# Changing an antibody Fv against a clostridial DUF3343 protein

A methionine at the very start of the target's chain marks one edge of this binding site, offering both a flexible hydrophobic side chain and an accessible backbone. The target is a DUF3343 domain-containing protein from Clostridia, and the binder is an antibody Fv. All structures and binding effects here, however plausible, are computed and not measured.

Target: MNEMYIISFNSTHQAIKCDKLFGKNEMDYTVLPTPREITQSCGMSIAFAIEDIDNIKEIINQNQIEYKGIYKIYKQDGKKQVEEIN

Starting Fv: VH: QVQLPESGPRLVKPSETLSLTCSVSGESINSLKYIWTWIRQHPGKGLEWIGNIWLFDAEEYSPSLKTRLTISIDTSKNQFYLRLNSATAADTAVYYCARRPAFHFIKAEDNDERDVWGQGTTVTVSS VL: DIVMTQSPLSLPVTPGEPASISCRSSQSLEDYFGFSLLDWYLQKPGQSPQLLIYLASNRASGVPDRFSGSGSGTYFTLKISRVEAEDVGVYYCMQFLQIPHTFGQGTKVEIK

Modelled complex:
């Protein structure tokens, strides 16, 4: 695994809501703490398979889920890189 | 068979850094299916959780240790590490690394080797 | 922090008889999906801890069916229907609902 895709939340409530919805859709995902490069405060993120990005965007839109952003995380020359995905 | 041997210096002087390595064998550490964990056990006492790390350095630390603690992962060596700065005699313990499931509990995953623990390594902090 | 309190702390047993260990948490261990985020471990003499029961009531792979877990909320029980000599050691409950993840004090099970 050379890269990780996450959706990050400002609110635990929104993260829990997404967790529930992703579980109901039998998606392959993992709940984890938000990496410090994205926020220095405590936060929750969900890591997901890039193949599910369109499904995730649909779920977010249909359920009006508030989120901080969607990010790609990878290492380049031993350094962690974070790119926001639109 | 998955194994998680711990290694590192067994004697650490006060104020120095306690450094341990967990070497993962039998599977790749480069997976989001699992959380990589450090736990310790003080002499004659129970178990204390130290912290967790995921791939790409998502981490959780015990609040009592957070200011001195760094956990890191190196997928190219299939290892993860514990660094505890400014060691004191209170850090004397048996240290365990462990693999624990990362997937959400709603799926009720199969119980194939959910937790795997290393054999433990004793670290003494003394003059 | 969530405090985990085990009872008894020492449990001498006669082989073939049942045993019961309780674990009480200072707050509910139930998550928003209704799962109890509590595991049970056995540390046999000279060994590292091994998982017995996960999510309060599910036996881990390879664990004999004489072991069972039950409970919810703040009170949990581990039962051994017929204790065998190989069951001696220290039993721990652990919560992982909140950081720090915390263990009970341990229950030492030994043969009379």
């Amino acid at each position: 695994m050379n890269e990780m895709y996450i959706i990050s939340f400002n609110s635990t409530h929104q993260a829990i809501k997404c967790d529930k919805l992703f579980g109901k859709n039998e998606m392959d995902y993992t709940v984890l703490p938000t990496p410090r490069e994205i926020t220095q405060s405590c936060g929750m993120s969900i890591a997901f398979a890039i193949e599910d990005i369109d499904n995730i965007k649909e779920i977010i839109n249909q359920n009006q889920i508030e989120y901080k952003g969607i990010y790609k995380i990878y290492k380049q020359d031993g350094k962690k890189q974070v790119e926001e995905i639109n | 068979q998955v194994q998680l041997p711990e290694s590192g210096p067994r004697l650490v002087k006060p104020s120095e850094t306690l450094s341990l390595t967990c070497s993962v064998s039998g599977e790749s550490i480069n997976s989001l299916k699992y959380i990589w964990t450090w736990i310790r056990q003080h002499p004659g006492k129970g178990l204390e959780w130290i912290g967790n790390i995921w791939l790409f350095d998502a981490e959780e630390y015990s609040p009592s240790l957070k200011t001195r603690l760094t956990i890191s992962i190196d997928t190219s060596k299939n290892q993860f590490y514990l660094r505890l700065n400014s060691a004191t005699a209170a850090d004397t313990a048996v240290y365990y690394c462990a693999r624990r499931p990362a997937f959400h509990f709603i799926k009720a995953e199969d119980n194939d080797e959910r937790d795997v623990w290393g054999q433990g390594t004793t670290v003494t902090v003394s003059s | 922090d969530i405090v985990m309190t085990q009872s008894p702390l020492s449990l001498p047993v006669t082989p073939g008889e049942p045993a019961s260990i309780s674990c009480r948490s200072s707050q509910s261990l139930e998550d928003y999906f209704g799962f109890s985020l509590l595991d049970w471990y056995l540390q046999k003499p000279g060994q590292s801890p091994q998982l017995l029961i996960y999510l309060a009531s599910n036996r881990a792979s390879g664990v004999p069916d004489r072991f069972s877990g039950s409970g919810s909320g703040t009170y949990f029980t581990l039962k051994i229907s017929r204790v065998e000599a190989e069951d001696v050691g220290v039993y721990y409950c652990m919560q992982f609902l909140q950081i720090p993840h915390t263990f009970g004090q341990g229950t030492k099970v030994e043969i009379k």

Numbering runs sequentially along each chain, not by an antibody scheme. Binder residues are marked VH or VL, and unmarked residues belong to the target. Each mutant is compared with the parent, the best design so far.

Initially, CDR-H1 and CDR-H2 cover Met1, Met4 and the strand residues Leu32 and Pro33. CDR-H3 and CDR-L1 meet a helix bearing Ile16, Asp19 and Lys20.

## VH F56Y/K107R

VH Phe56, in CDR-H2, packs against Glu3, Met4, Ile73 and Tyr74, and its backbone hydrogen-bonds to Lys80. VH Lys107, in CDR-H3, grazes Asp28.

F56Y/K107R probably impairs binding severely, and no reliable complex emerges. Arginine keeps the charge at a marginal position, so suspicion falls on the tyrosine hydroxyl, which may be hard to accommodate among nonpolar side chains.

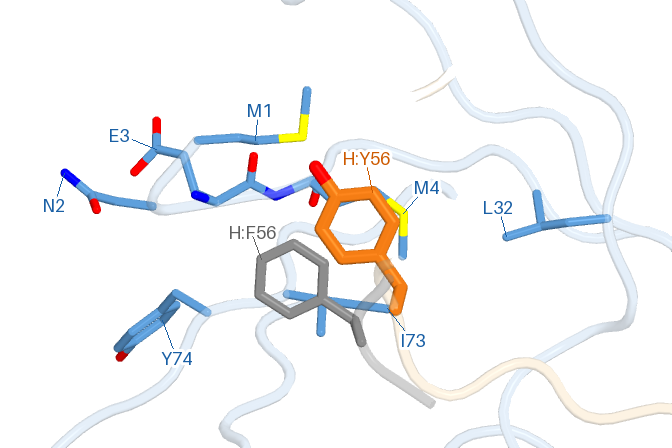
VH F56Y laid onto the parent's pose near Met4, Ile73 and Tyr74, with the old side chain gray, the new one orange and target residues blue. Here and below, any dashes link polar atoms that lie close in one sampled model; the discussion ignores those that don't recur across predictions.

## VH L32Y/W54M

VH Leu32, in CDR-H1, rests on Met1 and Met4 and makes a backbone hydrogen bond to Thr30. VH Trp54, in CDR-H2, covers Leu32 and Pro33.

If you make these changes, predicted binding goes down sharply, leaving no dependable pose. Tyrosine may crowd the methionines, while a flexible methionine may be a poor substitute for a flat ring.

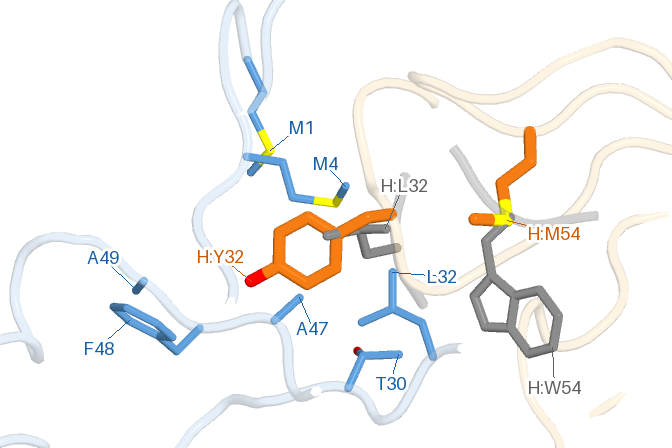
VH L32Y/W54M with Met1, Met4, Thr30 and Leu32.

## VH L55F and VL Y32W

VH Leu55, in CDR-H2, only brushes Met1 and Met4. VL Tyr32, in CDR-L1, packs on Ile16 and hydrogen-bonds to Asp19.

With both changes introduced, predicted affinity falls steeply and the placement becomes uncertain. Both add bulk, and tryptophan lacks the hydroxyl that suits an aspartate partner, so either could be responsible.

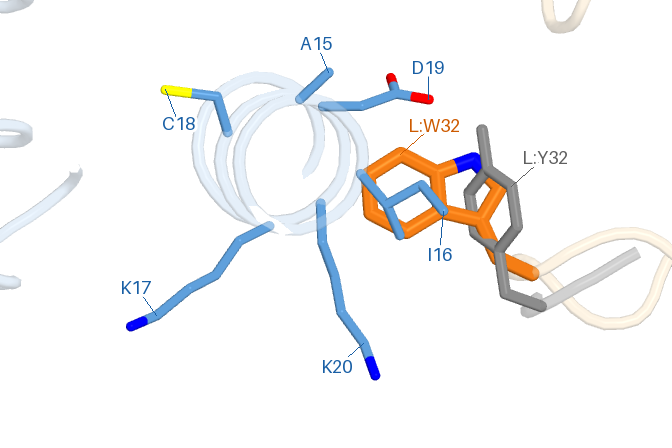
VL Y32W laid onto the parent's pose beside Ile16, Asp19 and Lys20.

## VH L32M and VL Y32W

This mutant changes VH Leu32, which touches Met1, Met4 and Thr30, and again VL Tyr32, the partner of Ile16 and Asp19.

As far as modelled binding goes, the pair is detrimental. VH Met32 retains the methionine packing but not the Thr30 bond. VL Trp32 packs on Ile16 and Lys20, while Asp19 loses its hydrogen bonds from both this position and VH His104. The new packing apparently cannot replace those polar contacts.

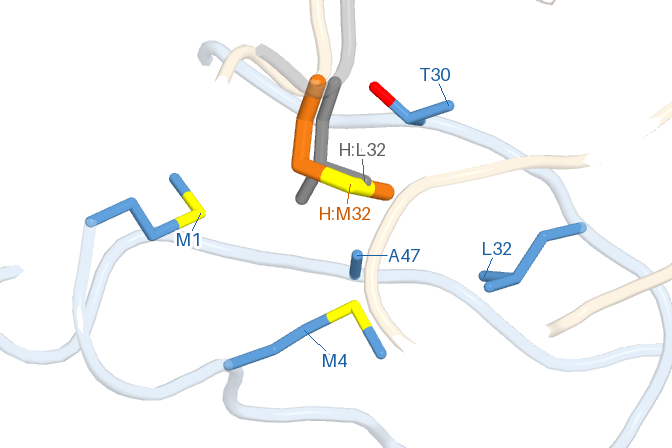
VH L32M with Met1, Met4 and Thr30.

## VH L55F/E59G

Both positions lie in CDR-H2, where VH Leu55 skims Met1 and Met4, and VH Glu59 skims Pro33 and Arg36.

This mutant is predicted to perform far worse than the parent, with no credible pose. Such light contacts explain little. Phenylalanine might not fit, or glycine might loosen the loop.

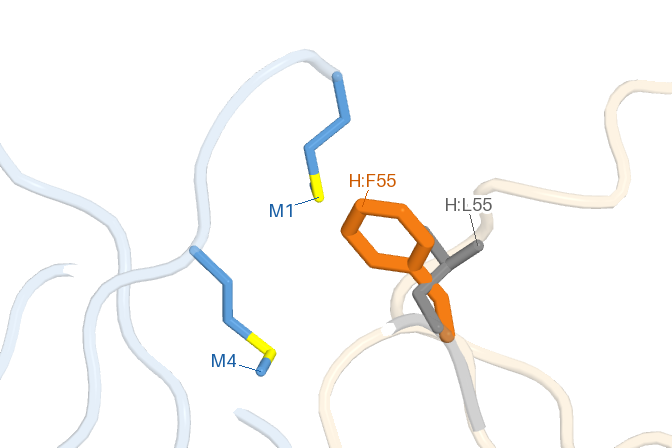
VH L55F laid onto the parent's pose near Met1 and Met4.

## VH L32V/F56Y

VH Leu32 and VH Phe56 both press on Met4, the first also reaching Met1 and the second Ile73 and Tyr74.

In this binder, L32V/F56Y greatly reduces predicted binding, and no firm arrangement is found. Valine shortens one side chain while tyrosine makes the other more polar, plausibly upsetting a shared hydrophobic cluster.

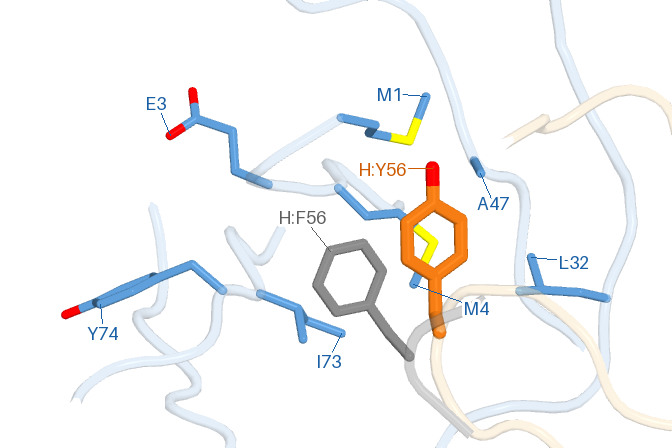
VH F56Y laid onto the parent's pose among Met4, Ile73 and Tyr74.

## VH E60I/K107I

VH Glu60, in CDR-H2, leans on Pro33, and VH Lys107 hardly reaches Asp28.

E60I/K107I probably weakens binding a great deal. VH Ile60 still meets Pro33, VH Ile107 finds no lasting partner, and VH Phe103 now packs on Thr30. An unfavorable approach of VH Lys66 to Arg36 disappears, but so do the hydrogen bonds from VH His104 and VL Tyr32 to Asp19. The cost may therefore arise indirectly, at the helix.

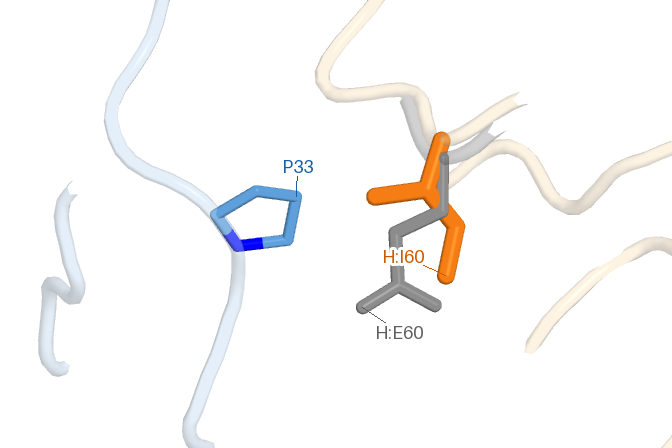
VH E60I beside Pro33.

## VH L55V/F56Y

VH Leu55 lies at the fringe of Met1 and Met4, next to VH Phe56 and its patch around Ile73 and Tyr74.

If you make L55V/F56Y, expected binding drops heavily and the pose is unresolved. F56Y has now fared badly with different companions, which implicates the hydroxyl without isolating it.

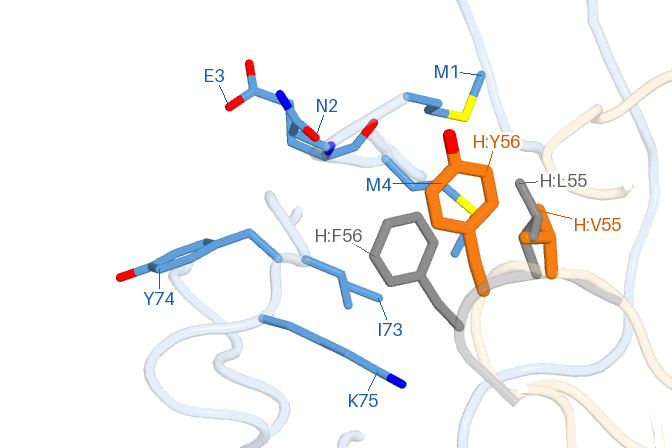
VH L55V/F56Y laid onto the parent's pose near Met1, Met4, Ile73 and Tyr74.

## VH L32F and VL Y32G

VH Leu32 sits against Met1 and Met4, while VL Tyr32 holds Ile16 and Asp19.

With these changes, computed affinity falls far below the parent's, and no convincing complex forms. Glycine removes both ring and hydroxyl at the helix, and phenylalanine may be the wrong shape for the methionines.

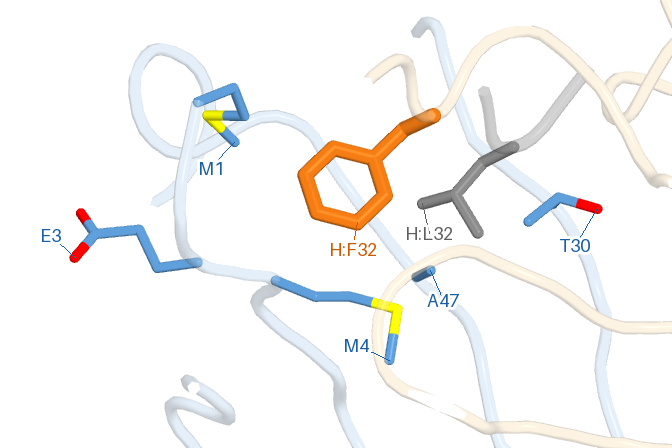
VH L32F with Met1, Met4 and Thr30.

## VH N30I/A102I

VH Asn30, in CDR-H1, packs on Met1 and hydrogen-bonds to its backbone. VH Ala102, in CDR-H3, just reaches Thr30.

For predicted binding, the pair is strongly detrimental, yielding no trustworthy pose. An isoleucine side chain cannot hydrogen-bond as asparagine does, which may release the target's N-terminus. The change at VH 102 could also contribute.

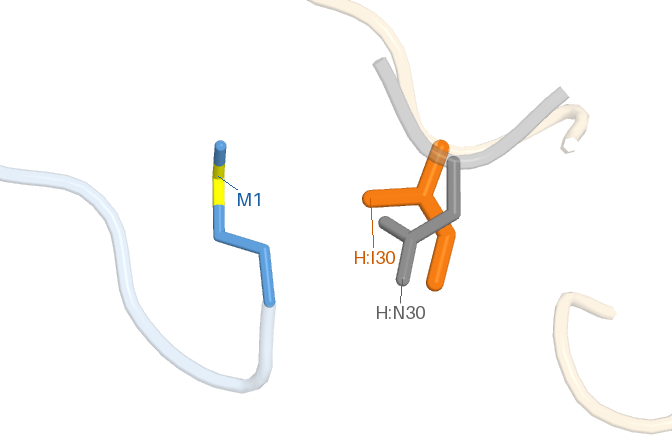
VH N30I beside Met1.

## VH F56M/D57E

VH Phe56 lies against Met4, Ile73 and Tyr74, and its neighbor VH Asp57 forms a salt bridge with Lys80.

The mutant is predicted to fare much worse than the parent and has no settled pose. The changes preserve hydrophobicity and charge, so ring shape or acid length may matter here.

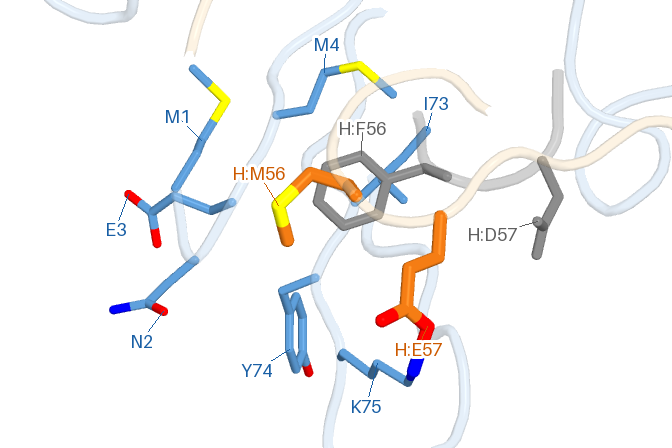
VH F56M/D57E near Met4, Ile73, Tyr74 and Lys75.

## VH A102Y and VL F33T

VH Ala102 makes only glancing contact with Thr30. VL Phe33, in CDR-L1, packs on Asp19 and Lys20.

Together, these changes leave predicted binding about the same, and the parent stays. VH Tyr102 packs on Thr30 and Val31 and hydrogen-bonds to the Val31 backbone, while VH Phe105 reaches Asp19 and VH Ile106 reaches Gly23. However, VL Thr33 makes no steady contact and VH His104 loses its Asp19 bond. Gains and losses seem to cancel.

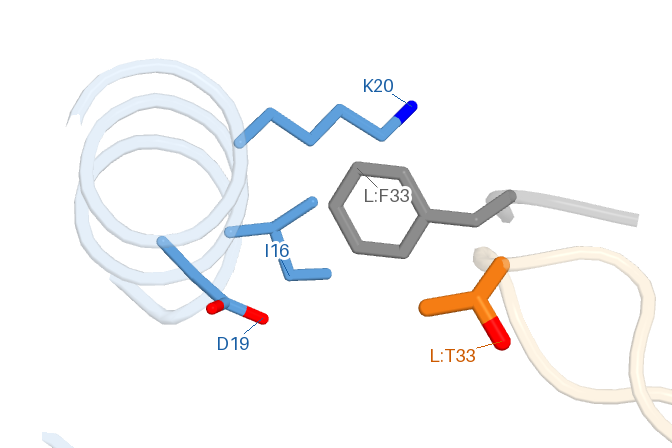
VL F33T with Ile16, Asp19 and Lys20.

## VH F56E/E59I

VH Phe56 occupies the patch formed by Glu3, Met4, Ile73 and Tyr74, whereas VH Glu59 is peripheral to Pro33 and Arg36.

F56E/E59I probably damages binding badly, and the Fv cannot be placed reliably. A carboxylate likely suits neither the nonpolar side chains nor Glu3, and isoleucine removes an acid near Arg36.

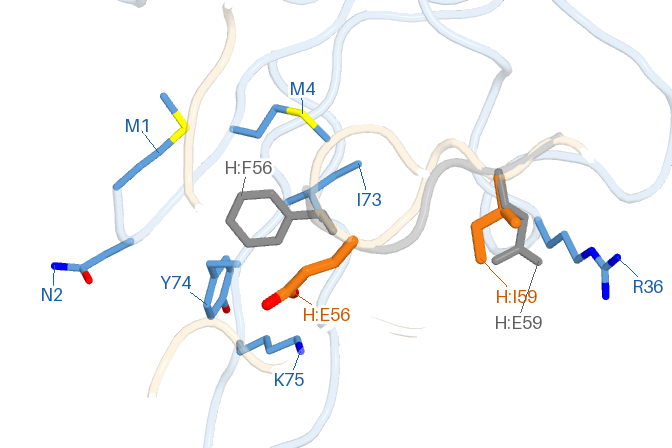
VH F56E/E59I laid onto the parent's pose near Met4, Arg36, Ile73 and Tyr74.

## VH L55S/I106Y

VH Leu55 touches Met1 and Met4 lightly. VH Ile106, in CDR-H3, has no consistent target contact.

If you make L55S/I106Y, modelled binding goes down. VH Tyr106 packs on Asp19 and Lys20 and gains a backbone hydrogen bond to Asp19, while VH Ser55 grazes Met1. But the pose shifts: VH Leu32 leaves both methionines for Asp28, Tyr29 and Phe48, and VH Asn30 loses its Met1 bond. The new contacts apparently do not repay the lost N-terminal grip.

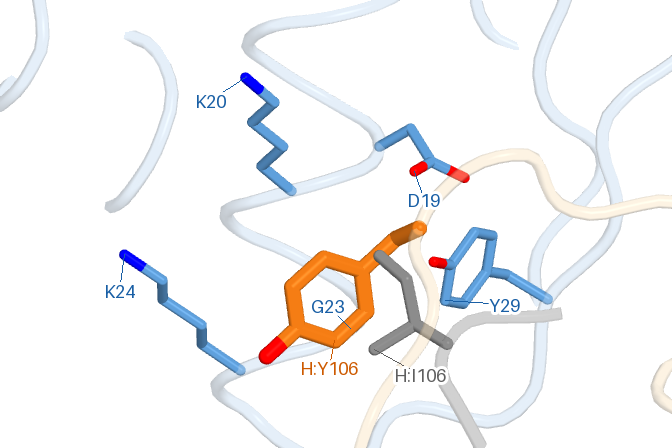
VH I106Y near Asp19, Lys20 and Gly23.

## VH W54Y/F103S

VH Trp54 lies over Leu32 and Pro33, and VH Phe103, in CDR-H3, brushes Thr30.

With W54Y/F103S introduced, predicted affinity rises, and this mutant becomes the parent. VH Tyr54 keeps the same partners, and VH Ser103 grazes Val31. The repulsion between VH Lys66 and Arg36 goes, as do VH Ala58's packing on Leu32 and VH His104's bond to Asp19. Smaller side chains may let the Fv seat better, but the contacts do not clearly explain the gain.

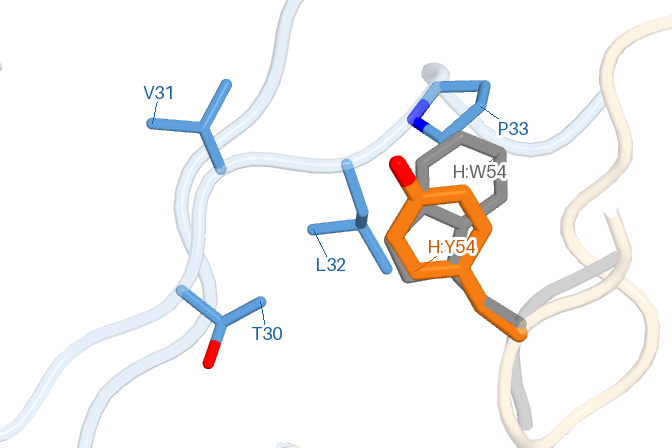
VH W54Y with Thr30, Val31, Leu32 and Pro33.

## VH A58I and VL F33W

In this parent, VH Ala58 of CDR-H2 scarcely touches Leu32 and Pro33. VL Phe33 packs on Asp19, Lys20 and Gly23.

As far as predicted binding goes, the pair is beneficial, and it joins W54Y/F103S in the parent. VH Ile58 packs on Leu32, Pro33 and Pro35, plausibly filling hydrophobic space that alanine left open. VL Trp33 covers Asp19 and Lys20, and VL Tyr32 trades Lys20 for Met44.

The backbone bond to Lys80 passes from VH Phe56 to VH Asp57, framework residue VH Ile73 gains one to Lys75, and VH Leu32 loses its bond to Thr30. Neither change can take sole credit.

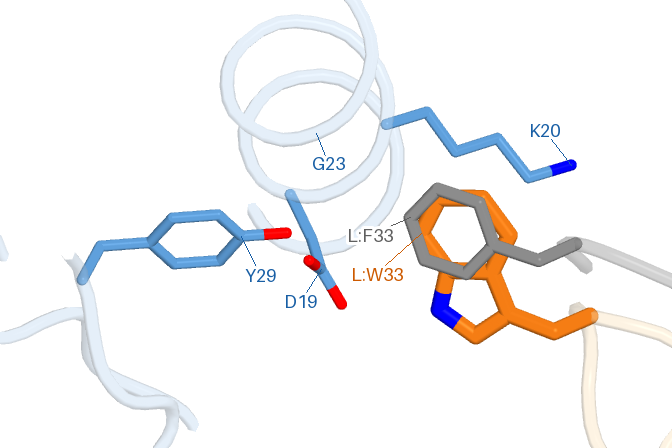
VL F33W with Asp19, Lys20 and Gly23.

## VH L32V/Y54F

VH Leu32 contacts Met1 and Met4, and VH Tyr54 contacts Leu32 and Pro33.

The mutant is predicted to perform far worse than its parent and is not kept. VH Val32 reaches only Met1, and VH Phe54 trades Pro33 for Met4. Further away, VH Phe56 leaves Met1, and the hydrogen bonds from VH Ile73 to Lys75 and VL Tyr32 to Asp19 vanish. Trimming these side chains seems to disturb the whole interface.

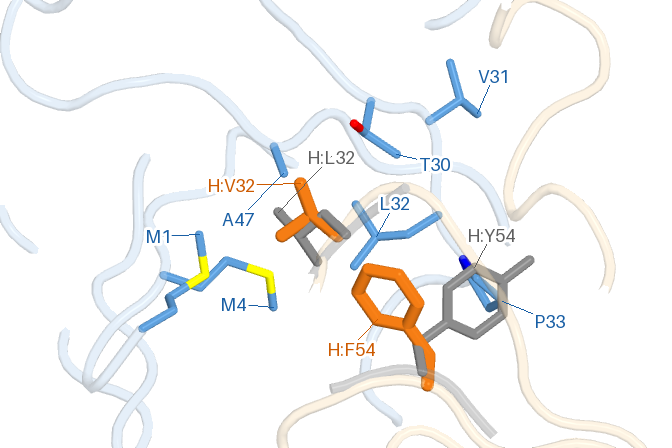
VH L32V/Y54F with Met1, Met4, Leu32 and Pro33.

## The resulting design

The best design carries VH W54Y/A58I/F103S and VL F33W. It is predicted to bind far better than the starting Fv, with a confidently modelled interface.

Final Fv: VH: QVQLPESGPRLVKPSETLSLTCSVSGESINSLKYIWTWIRQHPGKGLEWIGNIYLFDIEEYSPSLKTRLTISIDTSKNQFYLRLNSATAADTAVYYCARRPASHFIKAEDNDERDVWGQGTTVTVSS VL: DIVMTQSPLSLPVTPGEPASISCRSSQSLEDYWGFSLLDWYLQKPGQSPQLLIYLASNRASGVPDRFSGSGSGTYFTLKISRVEAEDVGVYYCMQFLQIPHTFGQGTKVEIK

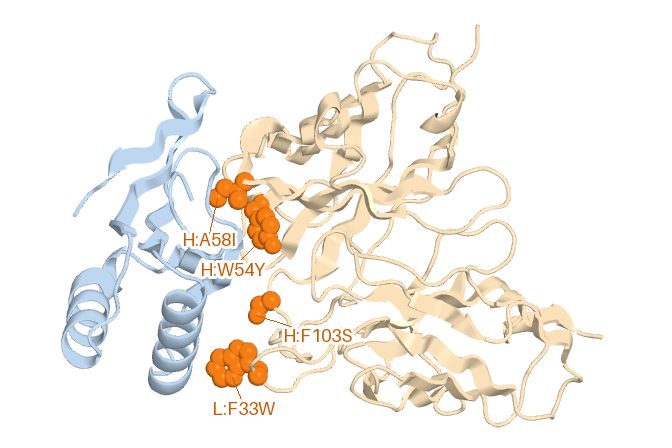
The whole final complex, with the target pale blue, the binder pale orange and side chains that differ from the start as orange spheres.

## What this target wants

Because changes came in pairs, individual preferences remain inferences. At the N-terminus, the predictions favor VH Asn30 bonding to the Met1 backbone, VH Leu32 on Met1 and Met4, and a plain phenylalanine ring at VH 56 against Met4, Ile73 and Tyr74.

Along Leu32, Pro33 and Pro35, they favor tyrosine at VH 54 and a larger aliphatic residue such as isoleucine at VH 58, with a small serine at VH 103. Acids complement the basic residues nearby: in the final model, VH Asp57 pairs with Lys75 and VH Glu59 with Arg36.

At the helix, they favor VL Tyr32 hydrogen-bonding to Asp19 and a broad aromatic at VL 33 over Asp19 and Lys20. The VH His104 bond appears dispensable.

The predictions argue against replacing VH Leu32, VH Phe56 or VL Tyr32, even conservatively, and counsel caution at VH Leu55 despite its light contacts. They also disfavor gaining contacts elsewhere at the expense of the hold on Met1 and Met4.